User: What is the target?

Reply: It is a bacterial 8-oxo-dGTP diphosphatase, an enzyme that breaks down an oxidized nucleotide before it can enter DNA.

User: The binder is a nanobody, and I number both chains sequentially, with no antibody scheme.

Target: MNNSIKVTAAVIIENQRVLITQRAAHDAMGEKWEFPGGKIEPGETPQACLQRELQEELGIVAEVCDLFAVSQHAYPQFNIELSAYTAVIRSGQMTLHTHKDARWVTLDELPLFDFSAADRPIVQKLTSTTI

Starting nanobody: EVQLVESGGGLVQAGGSLRLFCAASGFLLRNDNVAWLRQAPGKRREWVALIGSSGSINYADSVKDRFTISRDNAKNTVSLQMNSLKPEDTAIYFCARLDKSGEILWGQGTQVTVSS

Computed backbone of the complex, before any changes:
């Protein structure tokens, strides 16, 4: 029996670098990296969710573009379905409201970061294909 | 002077095994993320495996269940055990590490050739 939690993530590429964010630290688990995004709320489309989360977390206004990847990861009590979309920053100055750090990294650098399990398939697709 | 040096590459027949080593000098690997990547002729460098500073381990789908990454802190090395090798695994294999300050150090690579 599995509950499925639906989340979104943004793949934002500028100047051949992709935006990644680091979770706020509470213990060793809090230092994982991820693509910015969040949980879809009831009645919300994935695209609307992602726009909301990017503004709330980073202070940016983004245009959400194509679905890039879907990742599914199973935990003992629930499953996560992560829908990653390409996105373009249209306005706003990036401010870290919730994250410990954010970086623009090249595709060669990307695999060296310790990502959350649900985000790892997105990293693999980015590093094995061209966007 | 800090460096990473790969070893253990060579020629092996399909179905065979090799173990690669990534040895660090001038610093300790136990606090860094260490990855293996590979570059086949005419292709871009692709990720193979990661062992994180916290002990997390991740593999590319193409090598999952055939390759095993491990860390030996006493020897200050990271190794990649490669089993059930296929001609598609032919590449130059590189190790790289990311430290906590975000600095990356690359090794020079070791050739692995898998004959059919």
């Amino acid at each position: 029996m599995n509950n499925s939690i639906k989340v979104t993530a943004a793949v934002i590429i500028e100047n051949q670098r992709v935006l990644i964010t680091q979770r706020a630290a509470h213990d060793a688990m809090g230092e994982k990296w991820e693509f910015p995004g969040g949980k879809i709320e009831p009645g919300e489309t994935p695209q609307a969710c992602l726009q909301r989360e990017l503004q709330e977390e980073l202070g940016i206004v983004a245009e959400v573009c194509d679905l890039f990847a879907v990742s599914q990861h199973a935990y003992p009590q629930f499953n996560i379905e992560l829908s990653a979309y390409t996105a373009v920053i249209r306005s706003g100055q990036m401010t870290l409201h919730t994250h410990k750090d954010a970086r623009w990294v090249t595709l060669d650098e990307l695999p060296l970061f310790d990502f959350s399990a649900a985000d790892r398939p997105i990293v693999q697709k980015l590093t094995s294909t061209t966007i | 002077e800090v460096q990473l040096v790969e070893s253990g590459g060579g020629l092996v027949q399909a179905g065979g095994s090799l173990r690669l080593f990534c040895a660090a000098s001038g610093f300790l690997l136990r606090n860094d993320n260490v990855a293996w990547l590979r570059q086949a002729p005419g292709k871009r460098r692709e990720w193979v495996a990661l062992i994180g500073s916290s002990g997390s381990i991740n593999y590319a789908d193409s090598v999952k269940d055939r390759f095993t990454i491990s860390r030996d802190n006493a020897k200050n090395t990271v190794s990649l055990q490669m089993n059930s090798l296929k001609p598609e695994d032919t590449a130059i294999y590189f190790c790289a590490r990311l430290d906590k300050s975000g600095e990356i150090l690359w090794g020079q690579g070791t050739q692995v050739t898998v004959s059919s």

Where does it sit?

Reply: It is modelled against the target's Pro111, Leu112, Phe113 and Asp114, with Glu109, Arg120 and Gln124 also in contact. Both the structures and the verdicts on whether a mutation helps, hurts or leaves binding alone come from computation, not measurement. Each mutant is compared with the baseline, the best nanobody up to that point.

User: What does Ile104Val in CDR3 do? The isoleucine lies against the target's Glu109 and Leu112.

Reply: The mutant outperforms the start in silico and becomes the baseline. Valine keeps the same partners with one carbon less, so the contacts do not explain the gain.

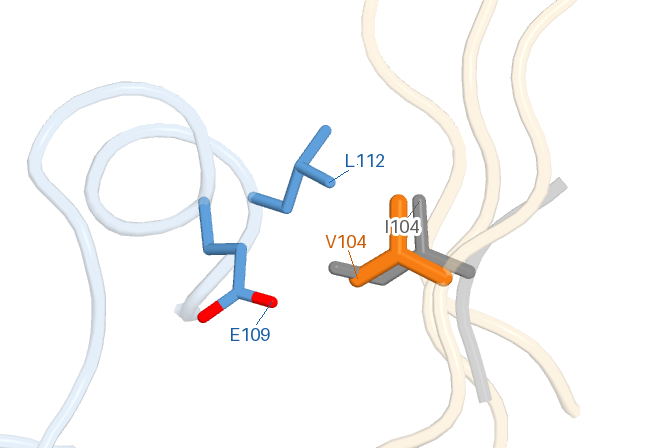
Ile104Val beside the target's Glu109 and Leu112, with the old side chain gray, the new one orange and target residues blue. Only one of the repeated predictions is pictured each time, with dashes for its possible hydrogen bonds; the text goes by what most predictions agree on, which may be fewer bonds.

User: And Asn31Asp, at a CDR1 position with no steady hold on the target?

Reply: It ranks about the same, so the baseline stays. Aspartate finds no partner either, and framework Trp47 loses contact with the target's Gln124 at no evident cost.

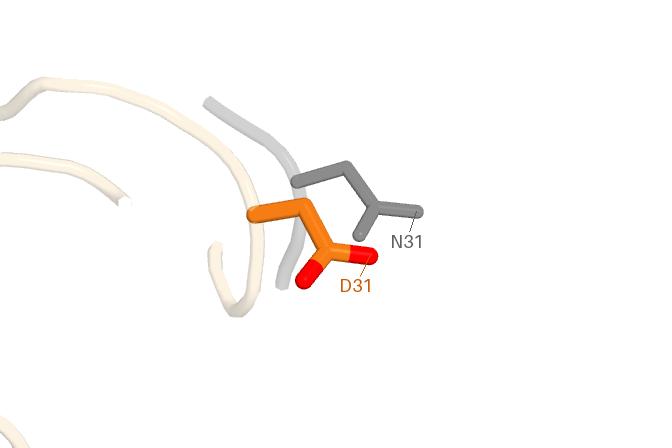
Asn31Asp, with no target residue near enough to draw.

User: What about Asn58Asp, Leu98Lys and Ser101Gln together? Asn58 hydrogen-bonds to the target's Arg120, Leu98 rests on its Leu112 and Phe113, and the Ser101 backbone bonds to its Arg103.

Reply: Predicted binding is weaker, and the mutant is dropped. Asp58 forms a salt bridge with the target's Arg120, but Gln101 loses the backbone bond. Lys98 keeps the hydrophobic contacts while bringing a positive charge near the target's Arg103. Repulsion may contribute, though no mutation is isolated.

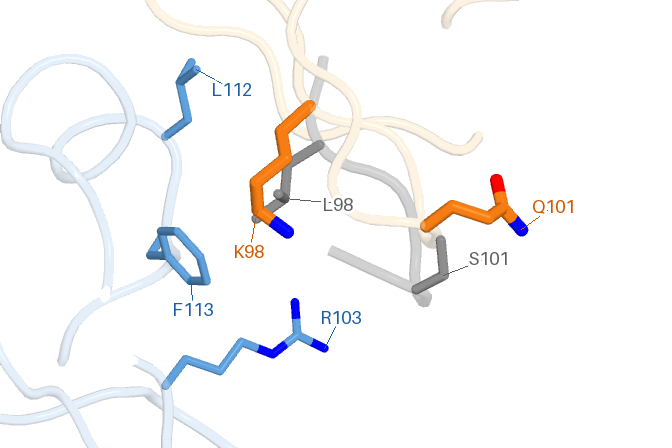
Leu98Lys and Ser101Gln with the target's Arg103, Leu112 and Phe113.

User: Gly102 in CDR3 only grazes the target's Arg103. How does Gly102Leu fare?

Reply: It ranks better and is carried forward. Leucine reaches the target's Trp33, Arg103 and Phe113, probably covering aromatic surface that glycine leaves bare. Binder Trp47 loses its contact with the target's Gln124.

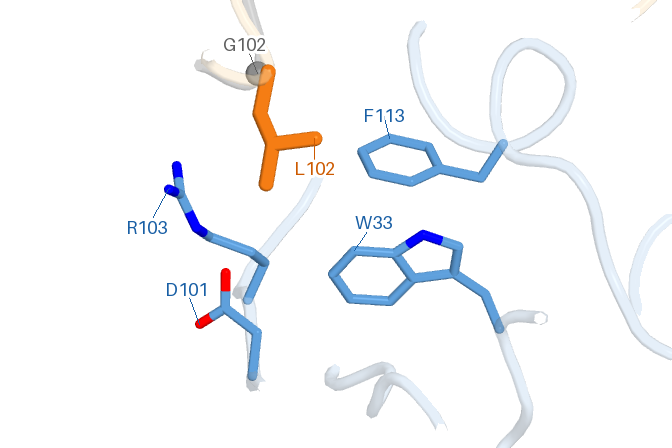
Gly102Leu among the target's Trp33, Asp101, Arg103 and Phe113.

User: Ala35 in CDR1 sits against the target's Leu112. What happens with Ala35Tyr?

Reply: It underperforms badly in silico, so alanine stays. The complex can no longer be placed reliably, which suggests there is no room for a ring here.

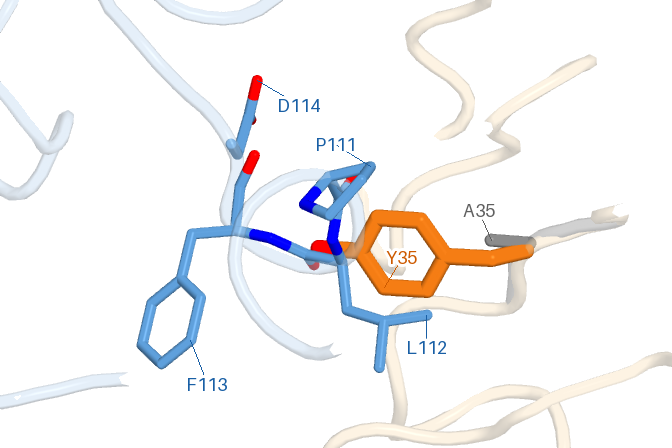
Ala35Tyr laid onto the baseline pose, with the target's Pro111, Leu112, Phe113 and Asp114.

User: And Leu28Thr with Asn31Asp? Neither original CDR1 residue makes a lasting target contact.

Reply: The pair outperforms the baseline in silico, and both are kept. Neither new residue engages the target, and binder Val104 loses contact with the target's Glu109, so the interface offers no explanation. Asn31Asp alone was neutral on an earlier baseline, which points tentatively to Thr28.

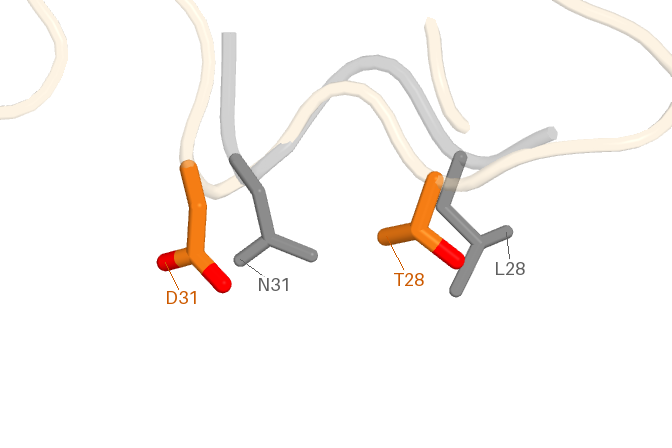
Leu28Thr and Asn31Asp, with no target residue close enough to show.

User: What of Leu50Tyr and Asn58Trp in CDR2, plus Leu98Met? In this baseline, Leu50 touches the target's Leu112, Asn58 its Arg120, and Leu98 its Leu112 and Phe113.

Reply: Predicted binding is stronger, and all three join the baseline. Tyr50 spans the target's Leu112, Phe113 and Arg120, Trp58 lies on its Ala117 and Arg120, and Met98 keeps leucine's partners. Binder Trp47 and Asp61 gain contacts with the target's Gln124, while Ser56 loses its hydrogen bond to the target's Asp114. Aromatic rings suit arginine's flat, charged group, a plausible source of the gain, but the credit belongs to the set.

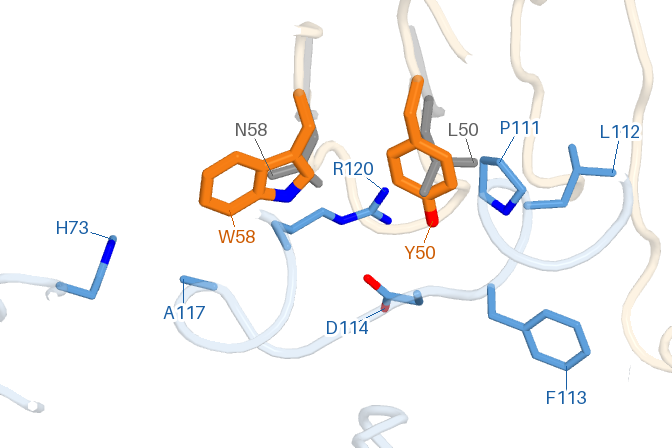
Leu50Tyr and Asn58Trp near the target's Leu112, Phe113, Ala117 and Arg120.

User: Then consider Tyr50Leu, Ile57Thr and Trp58Asp. Both rings touch the target's Arg120, and Ile57 has no steady partner.

Reply: This mutant ranks far worse and is discarded. Asp58 makes a salt bridge to the target's Arg120, Leu50 touches its Leu112 and Asp114, and Thr57 stays unengaged. Binder Ala35 comes off the target's Leu112, and Asp61 loses its hydrogen bonds to the target's Gln124. A charge pair apparently cannot make up for the lost packing.

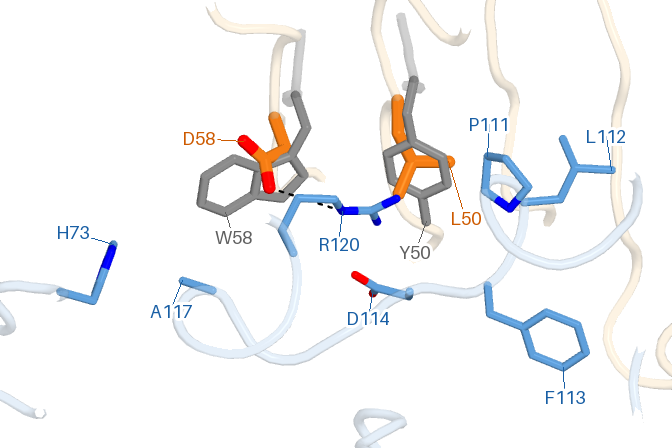
Tyr50Leu and Trp58Asp with the target's Leu112, Asp114, Ala117 and Arg120.

User: Ala96 in CDR3 also meets the target's Leu112. How about Ala96Asn?

Reply: Predicted binding is much weaker, so Ala96 remains. Asparagine still touches that leucine, but a larger, polar group probably fits poorly against it. Contacts shift elsewhere too: binder Leu102 leaves the target's Trp33, and Tyr50 picks up the target's Pro111.

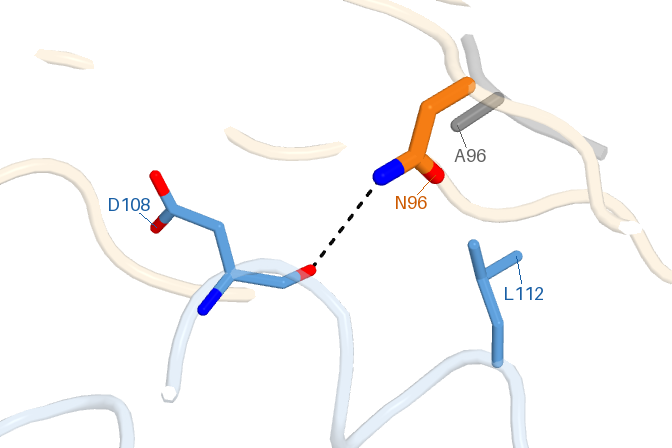
Ala96Asn beside the target's Asp108 and Leu112.

User: What about Asn33His with Ser56His? Binder Asn33 hydrogen-bonds to the backbone of the target's Leu112, and Ser56 brushes its Lys32 and Asp114.

Reply: The mutant underperforms by a wide margin in silico and is set aside. The nanobody shifts position, and neither histidine holds a steady contact. Losing the backbone bond is a likely cause, although His56 may share the blame.

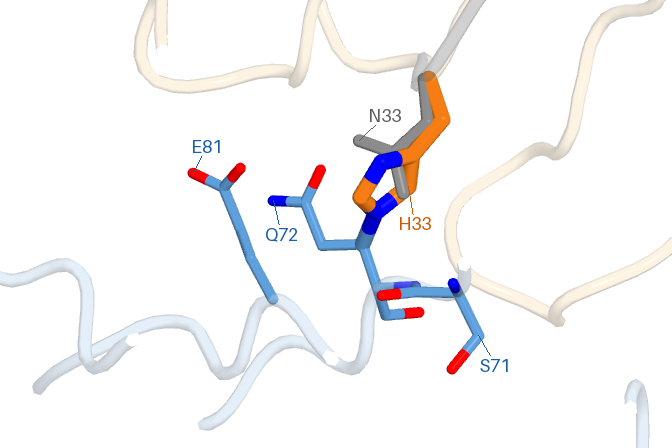
Asn33His with the old binder laid onto the new pose, near the target's Ser71, Gln72 and Glu81.

User: And Asn33Ser, Ser54Pro and Leu102Gly? Asn33 has that backbone bond, Ser54 skims the target's Lys32 and Asp114, and Leu102 covers its Trp33, Arg103 and Phe113.

Reply: Together they rank far worse, leaving the baseline unchanged. Ser33 hardly reaches the target's Leu112, Pro54 has no steady contact, and Gly102 only grazes the target's Arg103. Binder Tyr50 and Ser56 gain contacts with the target's Asp114, which seem poor compensation for the lost backbone bond and hydrophobic packing.

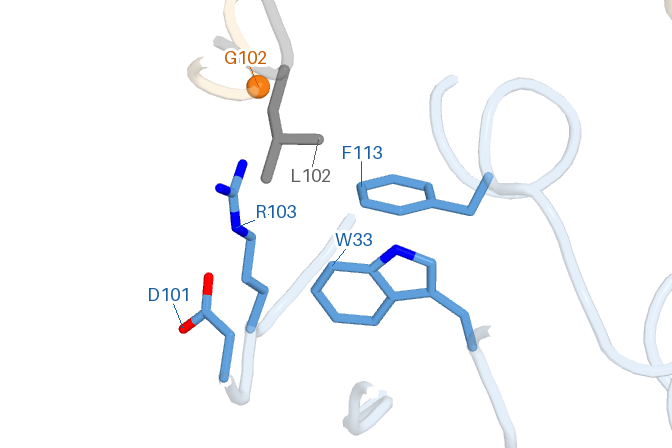
Leu102Gly with the target's Trp33, Asp101, Arg103 and Phe113.

User: What does Ala96Trp do to the alanine's contact with the target's Leu112?

Reply: Predicted binding is far weaker, and the mutation is rejected. No dependable pose emerges. Since hydrophobic tryptophan and polar asparagine both fare poorly, size looks like the shared problem.

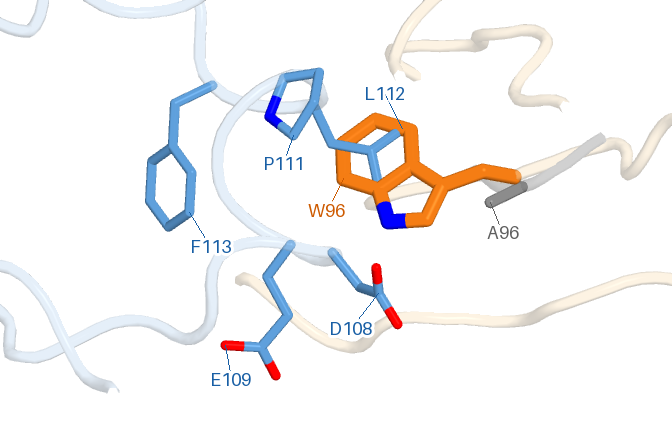
Ala96Trp laid onto the baseline pose, with the target's Asp108, Glu109, Pro111, Leu112 and Phe113.

User: How do Val34Ile and Leu102Ile fare? Val34 has marginal contact with the target's Leu112, while Leu102 lies on its Trp33, Arg103 and Phe113.

Reply: They underperform in silico and are not kept. Both isoleucines retain the same partners, so the contacts do not account for the drop. Either could fit subtly less well.

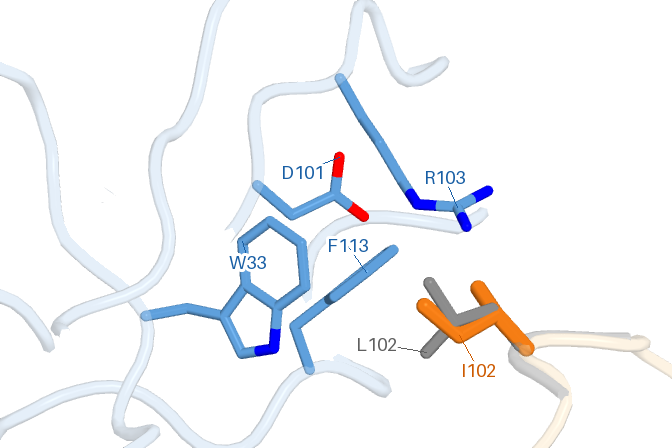
Leu102Ile among the target's Trp33, Asp101, Arg103 and Phe113.

User: Take Asn33Phe, Ala96Trp and Met98Ile. All three original residues contact the target's Leu112, and Met98 also touches its Phe113.

Reply: The combination ranks far worse and is dropped, with no trustworthy pose. Ala96Trp does that on its own, so little can be learned about the other two.

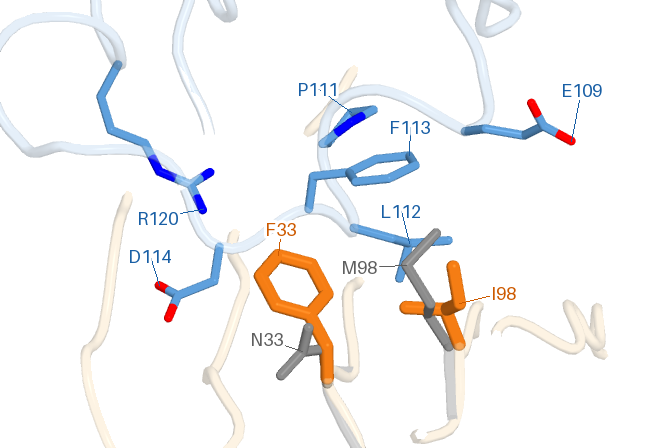
Met98Ile and Asn33Phe laid onto the baseline pose, near the target's Leu112, Phe113 and Asp114.

User: What if Tyr50Leu and Trp58Asn restore the starting residues? The rings together cover the target's Leu112, Phe113, Ala117 and Arg120.

Reply: Predicted binding is weaker, so the rings stay. Leu50 touches only the target's Leu112, and Asn58 only its Arg120. Binder Ser56 regains its bond to the target's Asp114, while Asp61 loses a bond to the target's Gln124. Because Met98 is still present, this supports the aromatic pair's contribution, without separating the two.

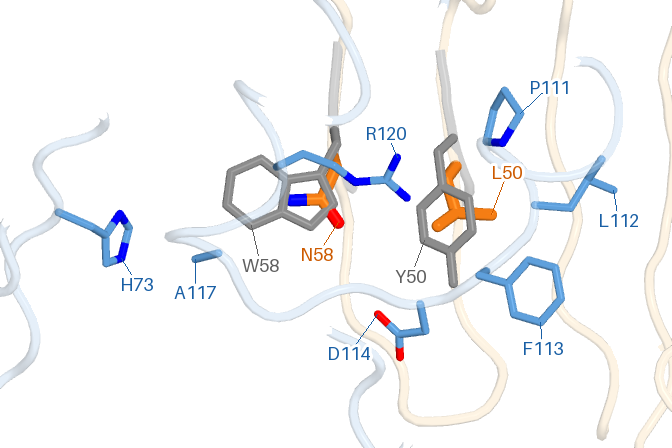
Tyr50Leu and Trp58Asn with the target's Leu112, Phe113, Ala117 and Arg120.

User: And Leu102Asp, where leucine contacts the target's Trp33, Arg103 and Phe113?

Reply: It ranks worse, and leucine is retained. Aspartate forms a salt bridge with the target's Arg103 but gives up the aromatic neighbors. As with glycine, the likely shortcoming is uncovered hydrophobic surface.

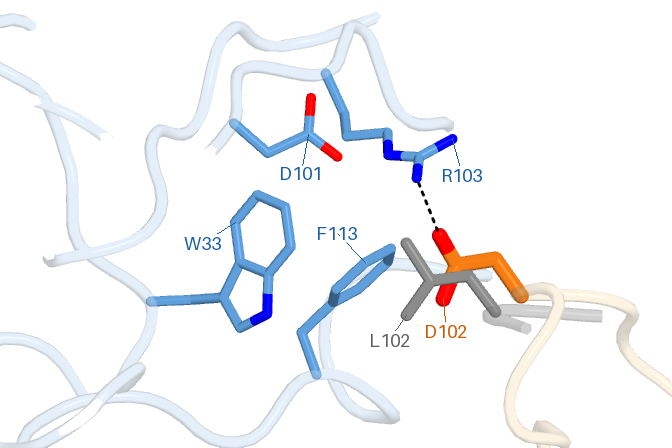
Leu102Asp beside the target's Trp33, Asp101, Arg103 and Phe113.

User: What about Asn33Ile, at the residue bonded to the backbone of the target's Leu112?

Reply: It underperforms heavily in silico, so asparagine stays. Isoleucine rests against that leucine, but its side chain cannot hydrogen-bond. This single mutation is the clearest sign that the bond matters, and it fits the other mutants at this position.

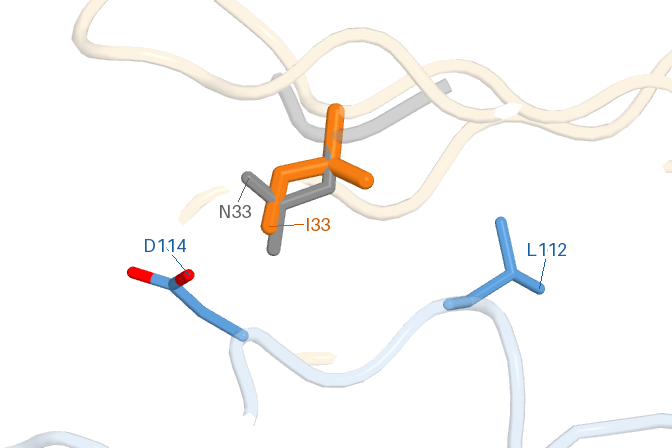
Asn33Ile next to the target's Leu112 and Asp114.

User: And Trp58Glu with Ala96Phe? Trp58 lies on the target's Ala117 and Arg120, and Ala96 on its Leu112.

Reply: Predicted binding is much weaker, and neither is adopted. The prediction gives no reliable placement. Crowding at position 96 would match the other substitutions there, but removing the tryptophan may also hurt.

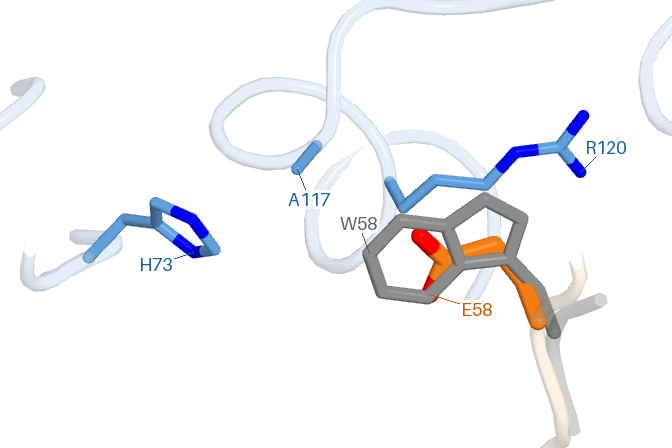
Trp58Glu with the target's His73, Ala117 and Arg120.

User: Which design comes out best overall?

Reply: The one carrying Leu28Thr, Asn31Asp, Leu50Tyr, Asn58Trp, Leu98Met, Gly102Leu and Ile104Val. It ranks far better than the start and has a confidently predicted interface, though whether it really binds is unknown.

Final nanobody: EVQLVESGGGLVQAGGSLRLFCAASGFTLRDDNVAWLRQAPGKRREWVAYIGSSGSIWYADSVKDRFTISRDNAKNTVSLQMNSLKPEDTAIYFCARMDKSLEVLWGQGTQVTVSS

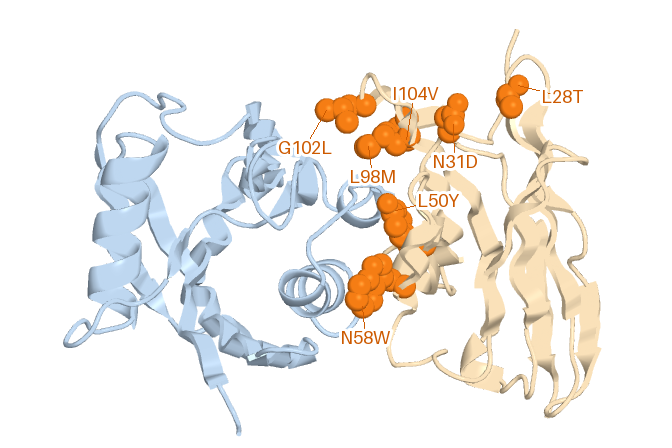
The whole final complex, with the target pale blue, the binder pale orange and side chains that differ from the start as orange spheres.

User: So what does this target want from a binder?

Reply: The predictions favor a close fit around the target's Leu112. On the binder, that means asparagine at 33 to bond with the leucine's backbone, small alanines at 35 and 96, and nonpolar Met98 and Val104 alongside. They also favor leucine at 102 over the target's Trp33, Arg103 and Phe113, and the Tyr50 and Trp58 pair around its Arg120. The framework completes the modelled interface, with Trp47 and Asp61 at the target's Gln124, and Arg45 and Trp106 at its Asp108, although those positions are untested.

The predictions disfavor enlarging binder positions 35 or 96, replacing Asn33, and possibly placing a positive charge at 98. They also argue against trading packing at 58 or 102 for an acidic residue, even when it makes a salt bridge with a target arginine.